Mutating a minibinder against a C-type lectin domain-containing protein

The target was a C-type lectin domain-containing protein from Myida.

Target sequence: MSRHSVLTFLVSLGLASCAGARCPDGFLTHGEKCYHFSHDTETYSGARAICSEDLGNGYLVEIDSMEENNFLAGEAKRLNQYYRIGLNDLAEEGQWVWSHSLRHAEFTKWTPGEPDNWTNDENCAQLRPDGDWNDIPCSQLKNYICETDASQEPRPVG

Starting binder sequence: MSDEERERIEKIRIKQLERAIKKLEEYLKENGDNDATVDRFFEEHPEYDYAFDAGSKVLEQHYPDSEEYRKNKEQIERHRRFKRRRRRRQ

Predicted structure:
């Protein structure tokens, strides 16, 4: 296929819209995922509500690999900020699950000695700028990262 | 979603609710058993507010005749009264 045919096809069909993986405005794209690094602080429950209701039907970020963690940590370091993530042990102490999928965390990046649950109320987690995680109170106000899947369709999801 | 995954999620939601109920009951024992104390608990612990919403929905929609629903119904209703009081204040 010639370069001209491909360009003409895209311009003709692109009525200001492109096919393929896309993220909402204000999100970072990485792989097939979209991430929003908040400018505000919230509790665990507040952040969950904002991610799902206001930010693309998303959820607090779930980190499933070192590669994903390194990307997120690089942004946290650039922004010099700590970020609430979706990890919690609210159902059972010491049993850490992700807030959206409710899968147990198989990949973890705890700072050595964490989680320590020093006060018996640190049932949530944050990503540090150095890429490690530590537990925090779910009620503590923190910046947060929302995640959603990138769009794979020509028409927008509602 | 598979039936196995749905059941896993439902089990976790119910466990979250039961843990939240235990925490509420401990709080009321220490601080007084009344509406003002219930309101303070959920305002200080929005994570348990969510646990009640999610777990009660599972029980009502899928297990309305269960022992788990019956034994927890009183506390679920207390949470609903909290939600109504909060809404009225807005």
């Amino acid at each position: 296929m010639s370069r001209h045919s491909v360009l003409t096809f895209l311009v003709s069909l692109g009525l200001a819209s492109c096919a393929g993986a896309r993220c909402p405005d204000g999100f970072l794209t990485h792989g097939e995922k979209c991430y929003h690094f908040s400018h505000d602080t919230e509790t665990y429950s507040g952040a969950r509500a904002i991610c799902s209701e206001d930010l693309g039907n998303g959820y607090l970020v779930e980190i499933d690999s070192m590669e994903e963690n390194n990307f997120l940590a690089g942004e946290a370091k650039r922004l010099n900020q700590y970020y609430r993530i979706g990890l919690n042990d609210l159902a059972e102490e010491g049993q850490w699950v992700w807030s959206h999928s409710l899968r147990h965390a198989e990949f973890t990046k705890w700072t050595p000695g964490e989680p320590d649950n020093w006060t018996n109320d640190e049932n949530c987690a944050q990503l540090r700028p150095d890429g490690d995680w530590n537990d925090i109170p779910c009620s503590q106000l923190k910046n947060y990262i929302c995640e959603t899947d990138a769009s794979q369709e020509p028409r927008p999801v509602g | 979603m598979s039936d196995e995954e749905r059941e896993r999620i439902e089990k976790i939601r119910i466990k979250q609710l039961e843990r939240a109920i235990k925490k509420l009951e401990e709080y009321l024992k220490e601080n007084g058993d009344n509406d003002a104390t219930v309101d303070r608990f959920f305002e200080e612990h929005p994570e348990y507010d969510y646990a009640f919403d999610a777990g009660s929905k599972v029980l009502e929609q899928h297990y309305p005749d269960s022992e788990e629903y019956r034994k927890n119904k009183e506390q679920i209703e207390r949470h609903r009264r909290f939600k109504r009081r909060r809404r009225r204040r807005q």

Every structure and every effect on binding described here was a computed estimate, and none was measured.

Round 1 swapped in Y50W, which was predicted to leave a weaker binder than the starting design. Y50, on the binder's third helix, had lain against target R48 and made a hydrogen bond to it. Tryptophan can also stack on an arginine, but it is bulkier and has no hydroxyl to accept a hydrogen bond. Either difference could have mattered, although the variant could not be placed on the target reliably enough to tell. The starting design remained the current lead.

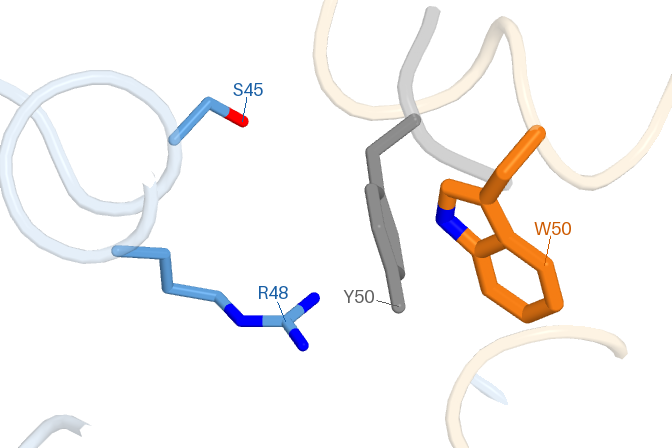
Y50W laid onto the earlier design's pose, with the old side chain in gray, the new one in orange, and target S45 and R48 in blue. These views use one predicted model apiece and draw its polar contacts as dashes; a bond that most other predictions lack is treated as absent in the text.

In round 2, the computed effect of Q16M on binding was an improvement. The glutamine, on the binder's first helix, had rested against target A91, whereas methionine reached both A91 and L90. A flexible, nonpolar side chain probably suited these two hydrophobic residues better than a polar amide did. Elsewhere, binder K15 picked up a contact with A91, and binder P46 lost one with target T43. The Q16M variant became the current lead.

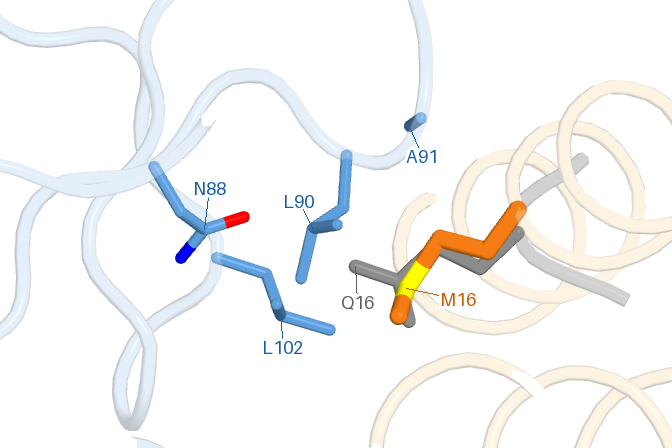
Q16M with target N88, L90, A91 and L102.

Versus the current lead, the K15I variant of round 3 was predicted to be by far the weaker binder. K15, on the first helix, had done two jobs, leaning on target A91 and forming a salt bridge with target E92. Isoleucine offers hydrocarbon for the first job but no charge for the second. No dependable binding arrangement emerged, so the missing salt bridge was only the likely explanation. K15 was kept.

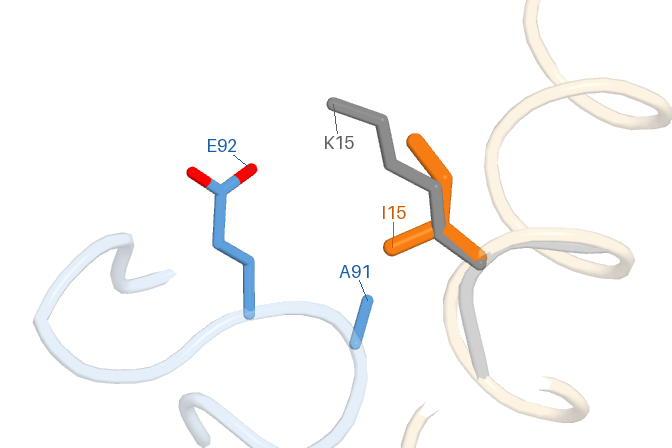
K15I laid onto the earlier design's pose, beside target A91 and E92.

Introducing I9R+R19K in round 4 greatly increased the predicted affinity. Both positions lay on the first helix. At position 9, arginine rested against target L102, as isoleucine had. At position 19, the arginine of the current lead had hydrogen bonded to the backbone of target D89 and lain against target E93. Lysine kept the backbone bond, formed a salt bridge with E93 and also touched target L90. Its compact charged tip may have fitted this acidic loop better than the broad guanidinium group, but this round could not divide the credit between the two mutations. Both were carried forward.

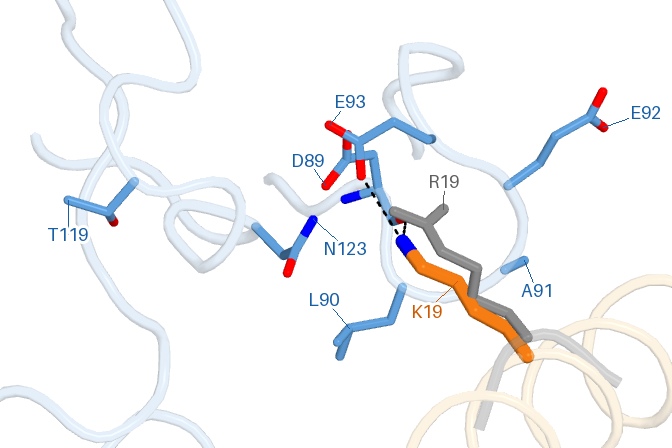
R19K with target D89, L90, A91, E92, E93, T119 and N123.

In round 5, the K19Y variant was expected to lose a great deal of affinity. Tyrosine still touched target L90 and made a hydrogen bond to E93, but the salt bridge and the bond to the D89 backbone were gone. A neutral hydroxyl was apparently a poor substitute for a positive group that could engage a carboxylate and the backbone together. The lysine stayed.

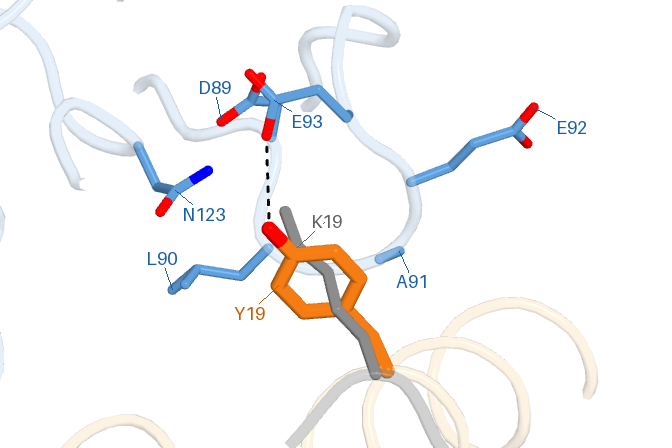
K19Y with target residues D89 through E93 and N123.

Swapping in E47M in round 6 gave a much weaker binder in the prediction. E47, on the third helix, had made a backbone hydrogen bond to target S45 while sitting against target L90 and C138. Methionine could in principle have done the same, yet the variant found no convincing position on the target. The glutamate had shown no salt bridge to the target, so its contacts did not explain the size of the loss. The mutation was dropped.

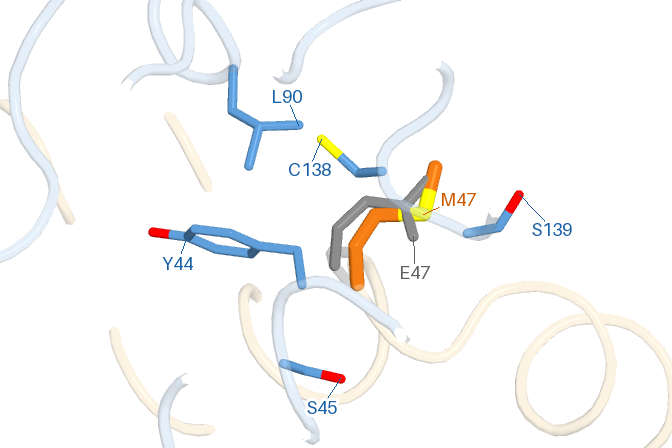
E47M with target Y44, S45, L90, C138 and S139.

In round 7, the modelled effect of P46Y on binding was a large reduction. P46, also on the third helix, had sat against target T43, with a backbone hydrogen bond to S45. Proline is compact and restrains the main chain, so it may have held this stretch in shape for the neighbouring bonds that positions 46 and 47 made to S45. Tyrosine could have loosened that geometry or crowded the site, though the variant's placement was too uncertain to say which. P46 was retained.

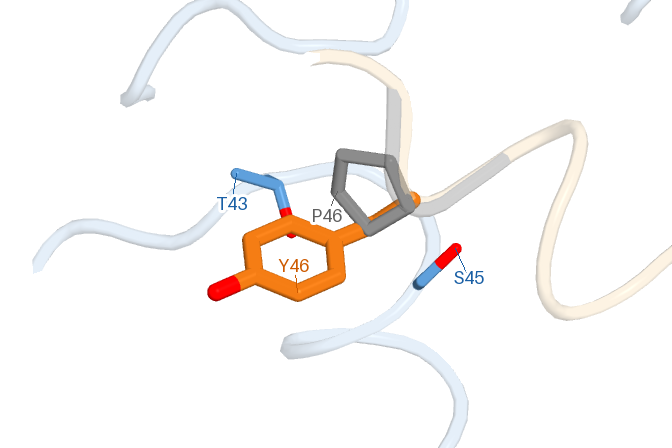
P46Y laid onto the earlier design's pose, beside target T43 and S45.

Compared with the current lead, the R13L variant of round 8 was predicted to be the stronger binder. Both side chains reached from the first helix to target L102, but leucine offered a hydrophobic partner without bringing a charge along. In the starting design R13 had also been close to the like-charged target R48, although that approach was no longer seen in the current lead. With leucine in place, binder R9 gained a hydrogen bond to the backbone of target S101. The better match to L102 and the new bond may both have helped, and R13L was carried forward.

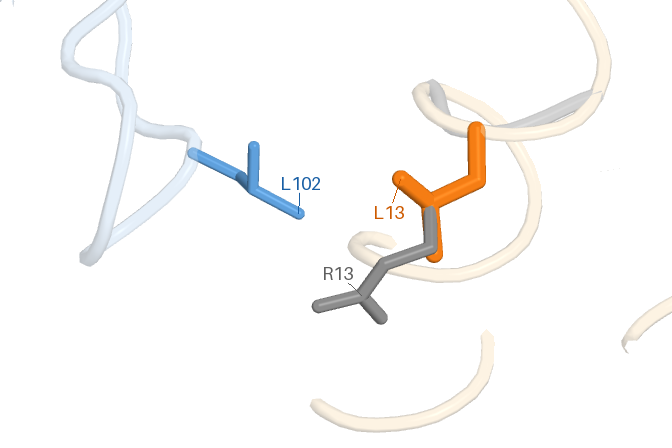
R13L with target L102.

Introducing S56G in round 9 decreased the computed affinity. Neither residue at this third-helix position made lasting contact with the target, but the interface shifted. Binder Y50 lost its hydrogen bond to target R48, and binder K15 came away from A91, while binder K19 and P46 gained contacts with target A91 and S45, respectively. Glycine tends to destabilize helices, so a looser third helix was a plausible indirect cause. The serine was kept.

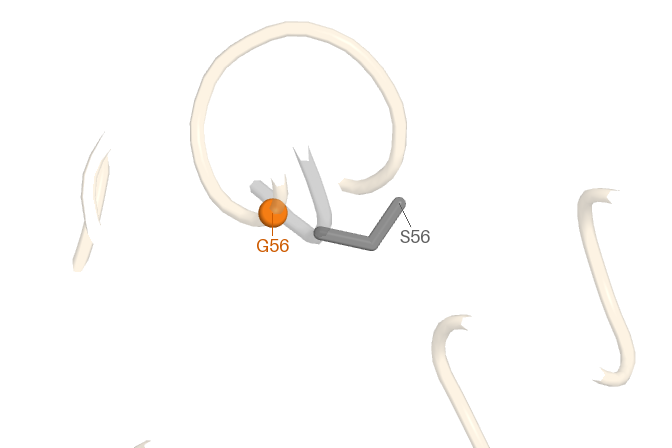
S56G, with no target residue near enough to be drawn.

In round 10, the T37A variant was predicted to keep about the same affinity as the current lead. Position 37 lay on the second helix, and neither threonine nor alanine engaged the target steadily. Alanine generally suits a helix better than threonine does, but no such benefit showed in the modelled binding. The mutation was not adopted.

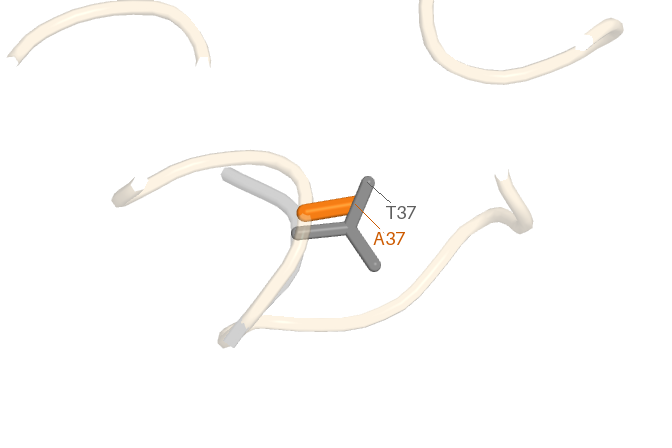
T37A, with no target residue close enough to appear.

Round 11 swapped in H79T, which was expected to leave the binder weaker. This position, on the fourth helix, had no persistent contact with the target before or after, so the interface offered no explanation. A side chain branched at its beta carbon might have disturbed the helix or the binder's own packing, but that was only a guess. H79 stayed.

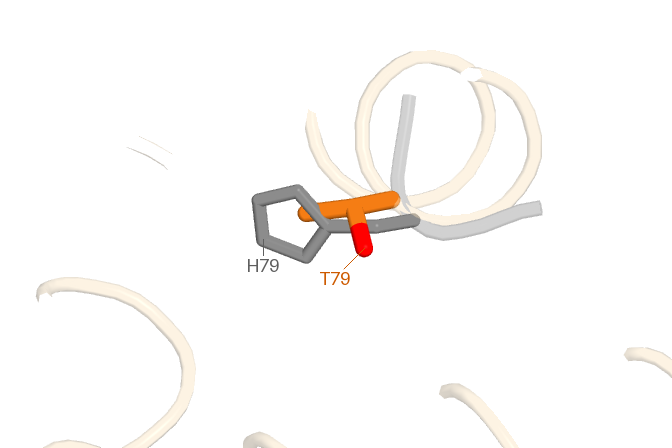
H79T, with no target residue within drawing range.

In round 12, the predicted effect of E30K on binding was roughly neutral. The position lay on the first helix, well beyond the stretch that met the target, and neither side chain held a contact there. Reversing the charge presumably mattered little because it had no partner across the interface. The current lead was unchanged.

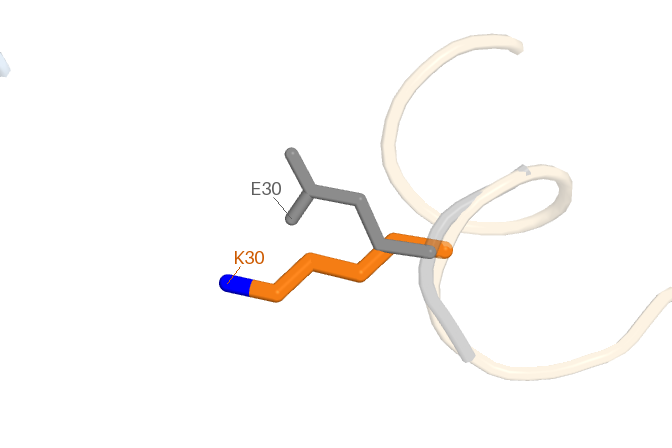
E30K, with no target residue near enough to be shown.

Against the current lead, the K19I variant of round 13 was computed to be much the weaker binder. The lysine had linked the first helix to target D89, L90 and E93, and with isoleucine there was no trustworthy model of the complex. A short hydrocarbon side chain could supply neither the hydrogen bond nor the salt bridge. Together with K19Y, this suggested that the site needed reach and positive charge, and that a nonpolar partner for L90 was not enough. K19 was again retained.

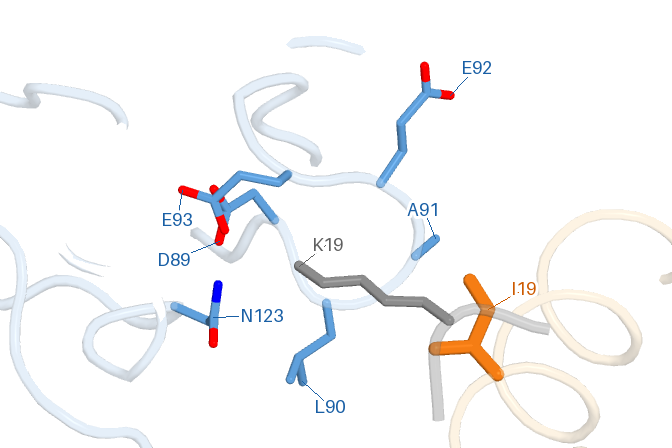
K19I with target residues D89 through E93 and N123.

Introducing M16I in round 14 sharply decreased the predicted affinity. Binder M16 had spanned target L90 and A91, while the isoleucine variant did not settle into a reliable position. Both side chains are hydrophobic, so shape was the likelier issue. Methionine and the original glutamine are long and unbranched near the backbone, whereas isoleucine carries its bulk beside the helix and may have fallen short of the loop or crowded it. The methionine stayed.

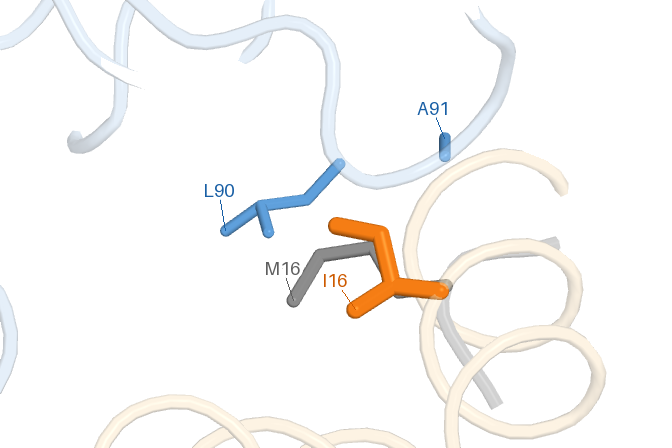
M16I with target L90 and A91.

In round 15, the R9I variant, which restored the starting residue, was predicted to lose affinity. By then binder R9 was hydrogen bonding to the backbone of target H100 and S101 as well as lying against L102. Isoleucine only grazed S101 and L102, so the loss probably reflected both the missing bonds and the shorter reach. This reversal indicated that R9 contributed in its own right, at least alongside L13, though it did not establish how much R19K had added in round 4. R9 was kept.

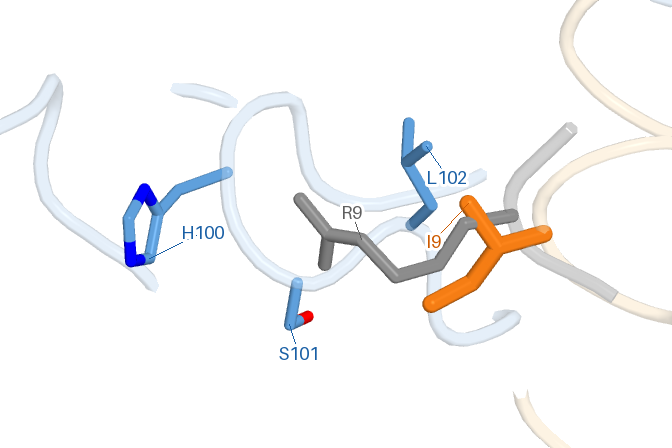
R9I with target H100, S101 and L102.

Swapping in E5F in round 16 left a far weaker binder in the prediction. E5, near the start of the first helix, had formed a salt bridge with target R103. Phenylalanine gave that up and merely brushed target S101. Binder R8 also lay close to R103 in the current lead, so the glutamate may additionally have eased the repulsion between the two arginines. The mutation was discarded.

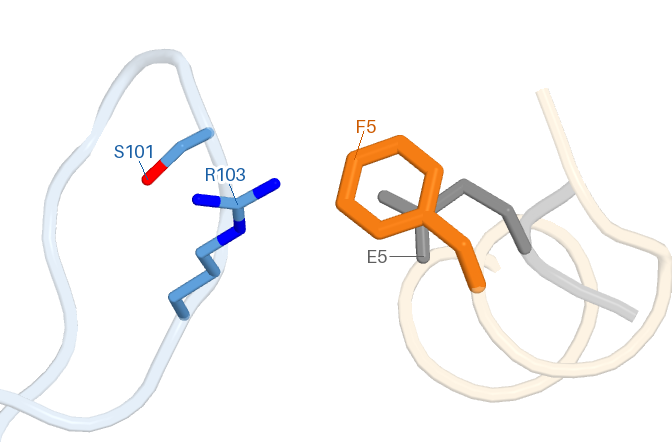
E5F with target S101 and R103.

The best design overall was the one reached in round 8, carrying I9R+R13L+Q16M+R19K. It was predicted to bind far better than the starting design, and its interface was modelled with confidence.

Final binder sequence: MSDEERERREKILIKMLEKAIKKLEEYLKENGDNDATVDRFFEEHPEYDYAFDAGSKVLEQHYPDSEEYRKNKEQIERHRRFKRRRRRRQ

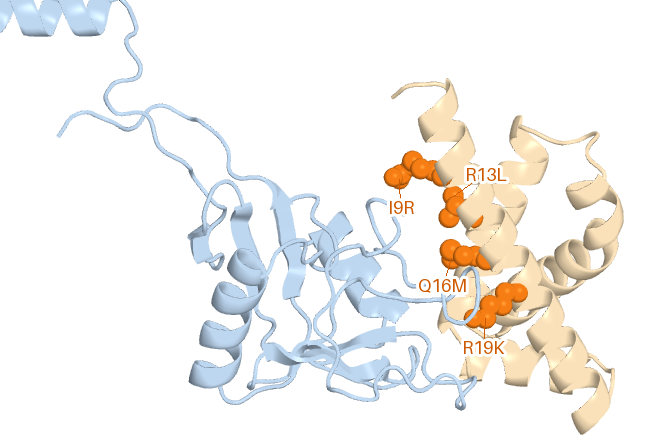
The whole final complex, with the target in pale blue, the binder in pale orange, and the side chains that differ from the start as orange spheres.

Taken together, the predictions favored a first helix that met the target's loops with a hydrophobic middle and matched charges on either side. In the middle, binder I12 and L13 covered target L102, and the long, flexible M16 lay across L90 and A91. Toward one end, lysines at 15 and 19 paired with target E92 and E93, with K19 also bonding to the D89 backbone. Toward the other, the acidic E5 paired with target R103, while binder R8 and R9 bonded to the target backbone from H100 to L102. R8 and I12 were never varied, so their roles rested on contacts alone. On the third helix, the predictions favored keeping P46 and E47 against target S45, and tyrosine over tryptophan at position 50, against R48.

They disfavored replacing the charged residues at 5, 9, 15, 19 or 47 with nonpolar or aromatic ones, putting a beta-branched residue at 16, or putting a large ring at 46. Away from the interface, T37A and E30K made little predicted difference, while S56G and H79T weakened the modelled binding, so even positions with no steady target contact were not always free to change.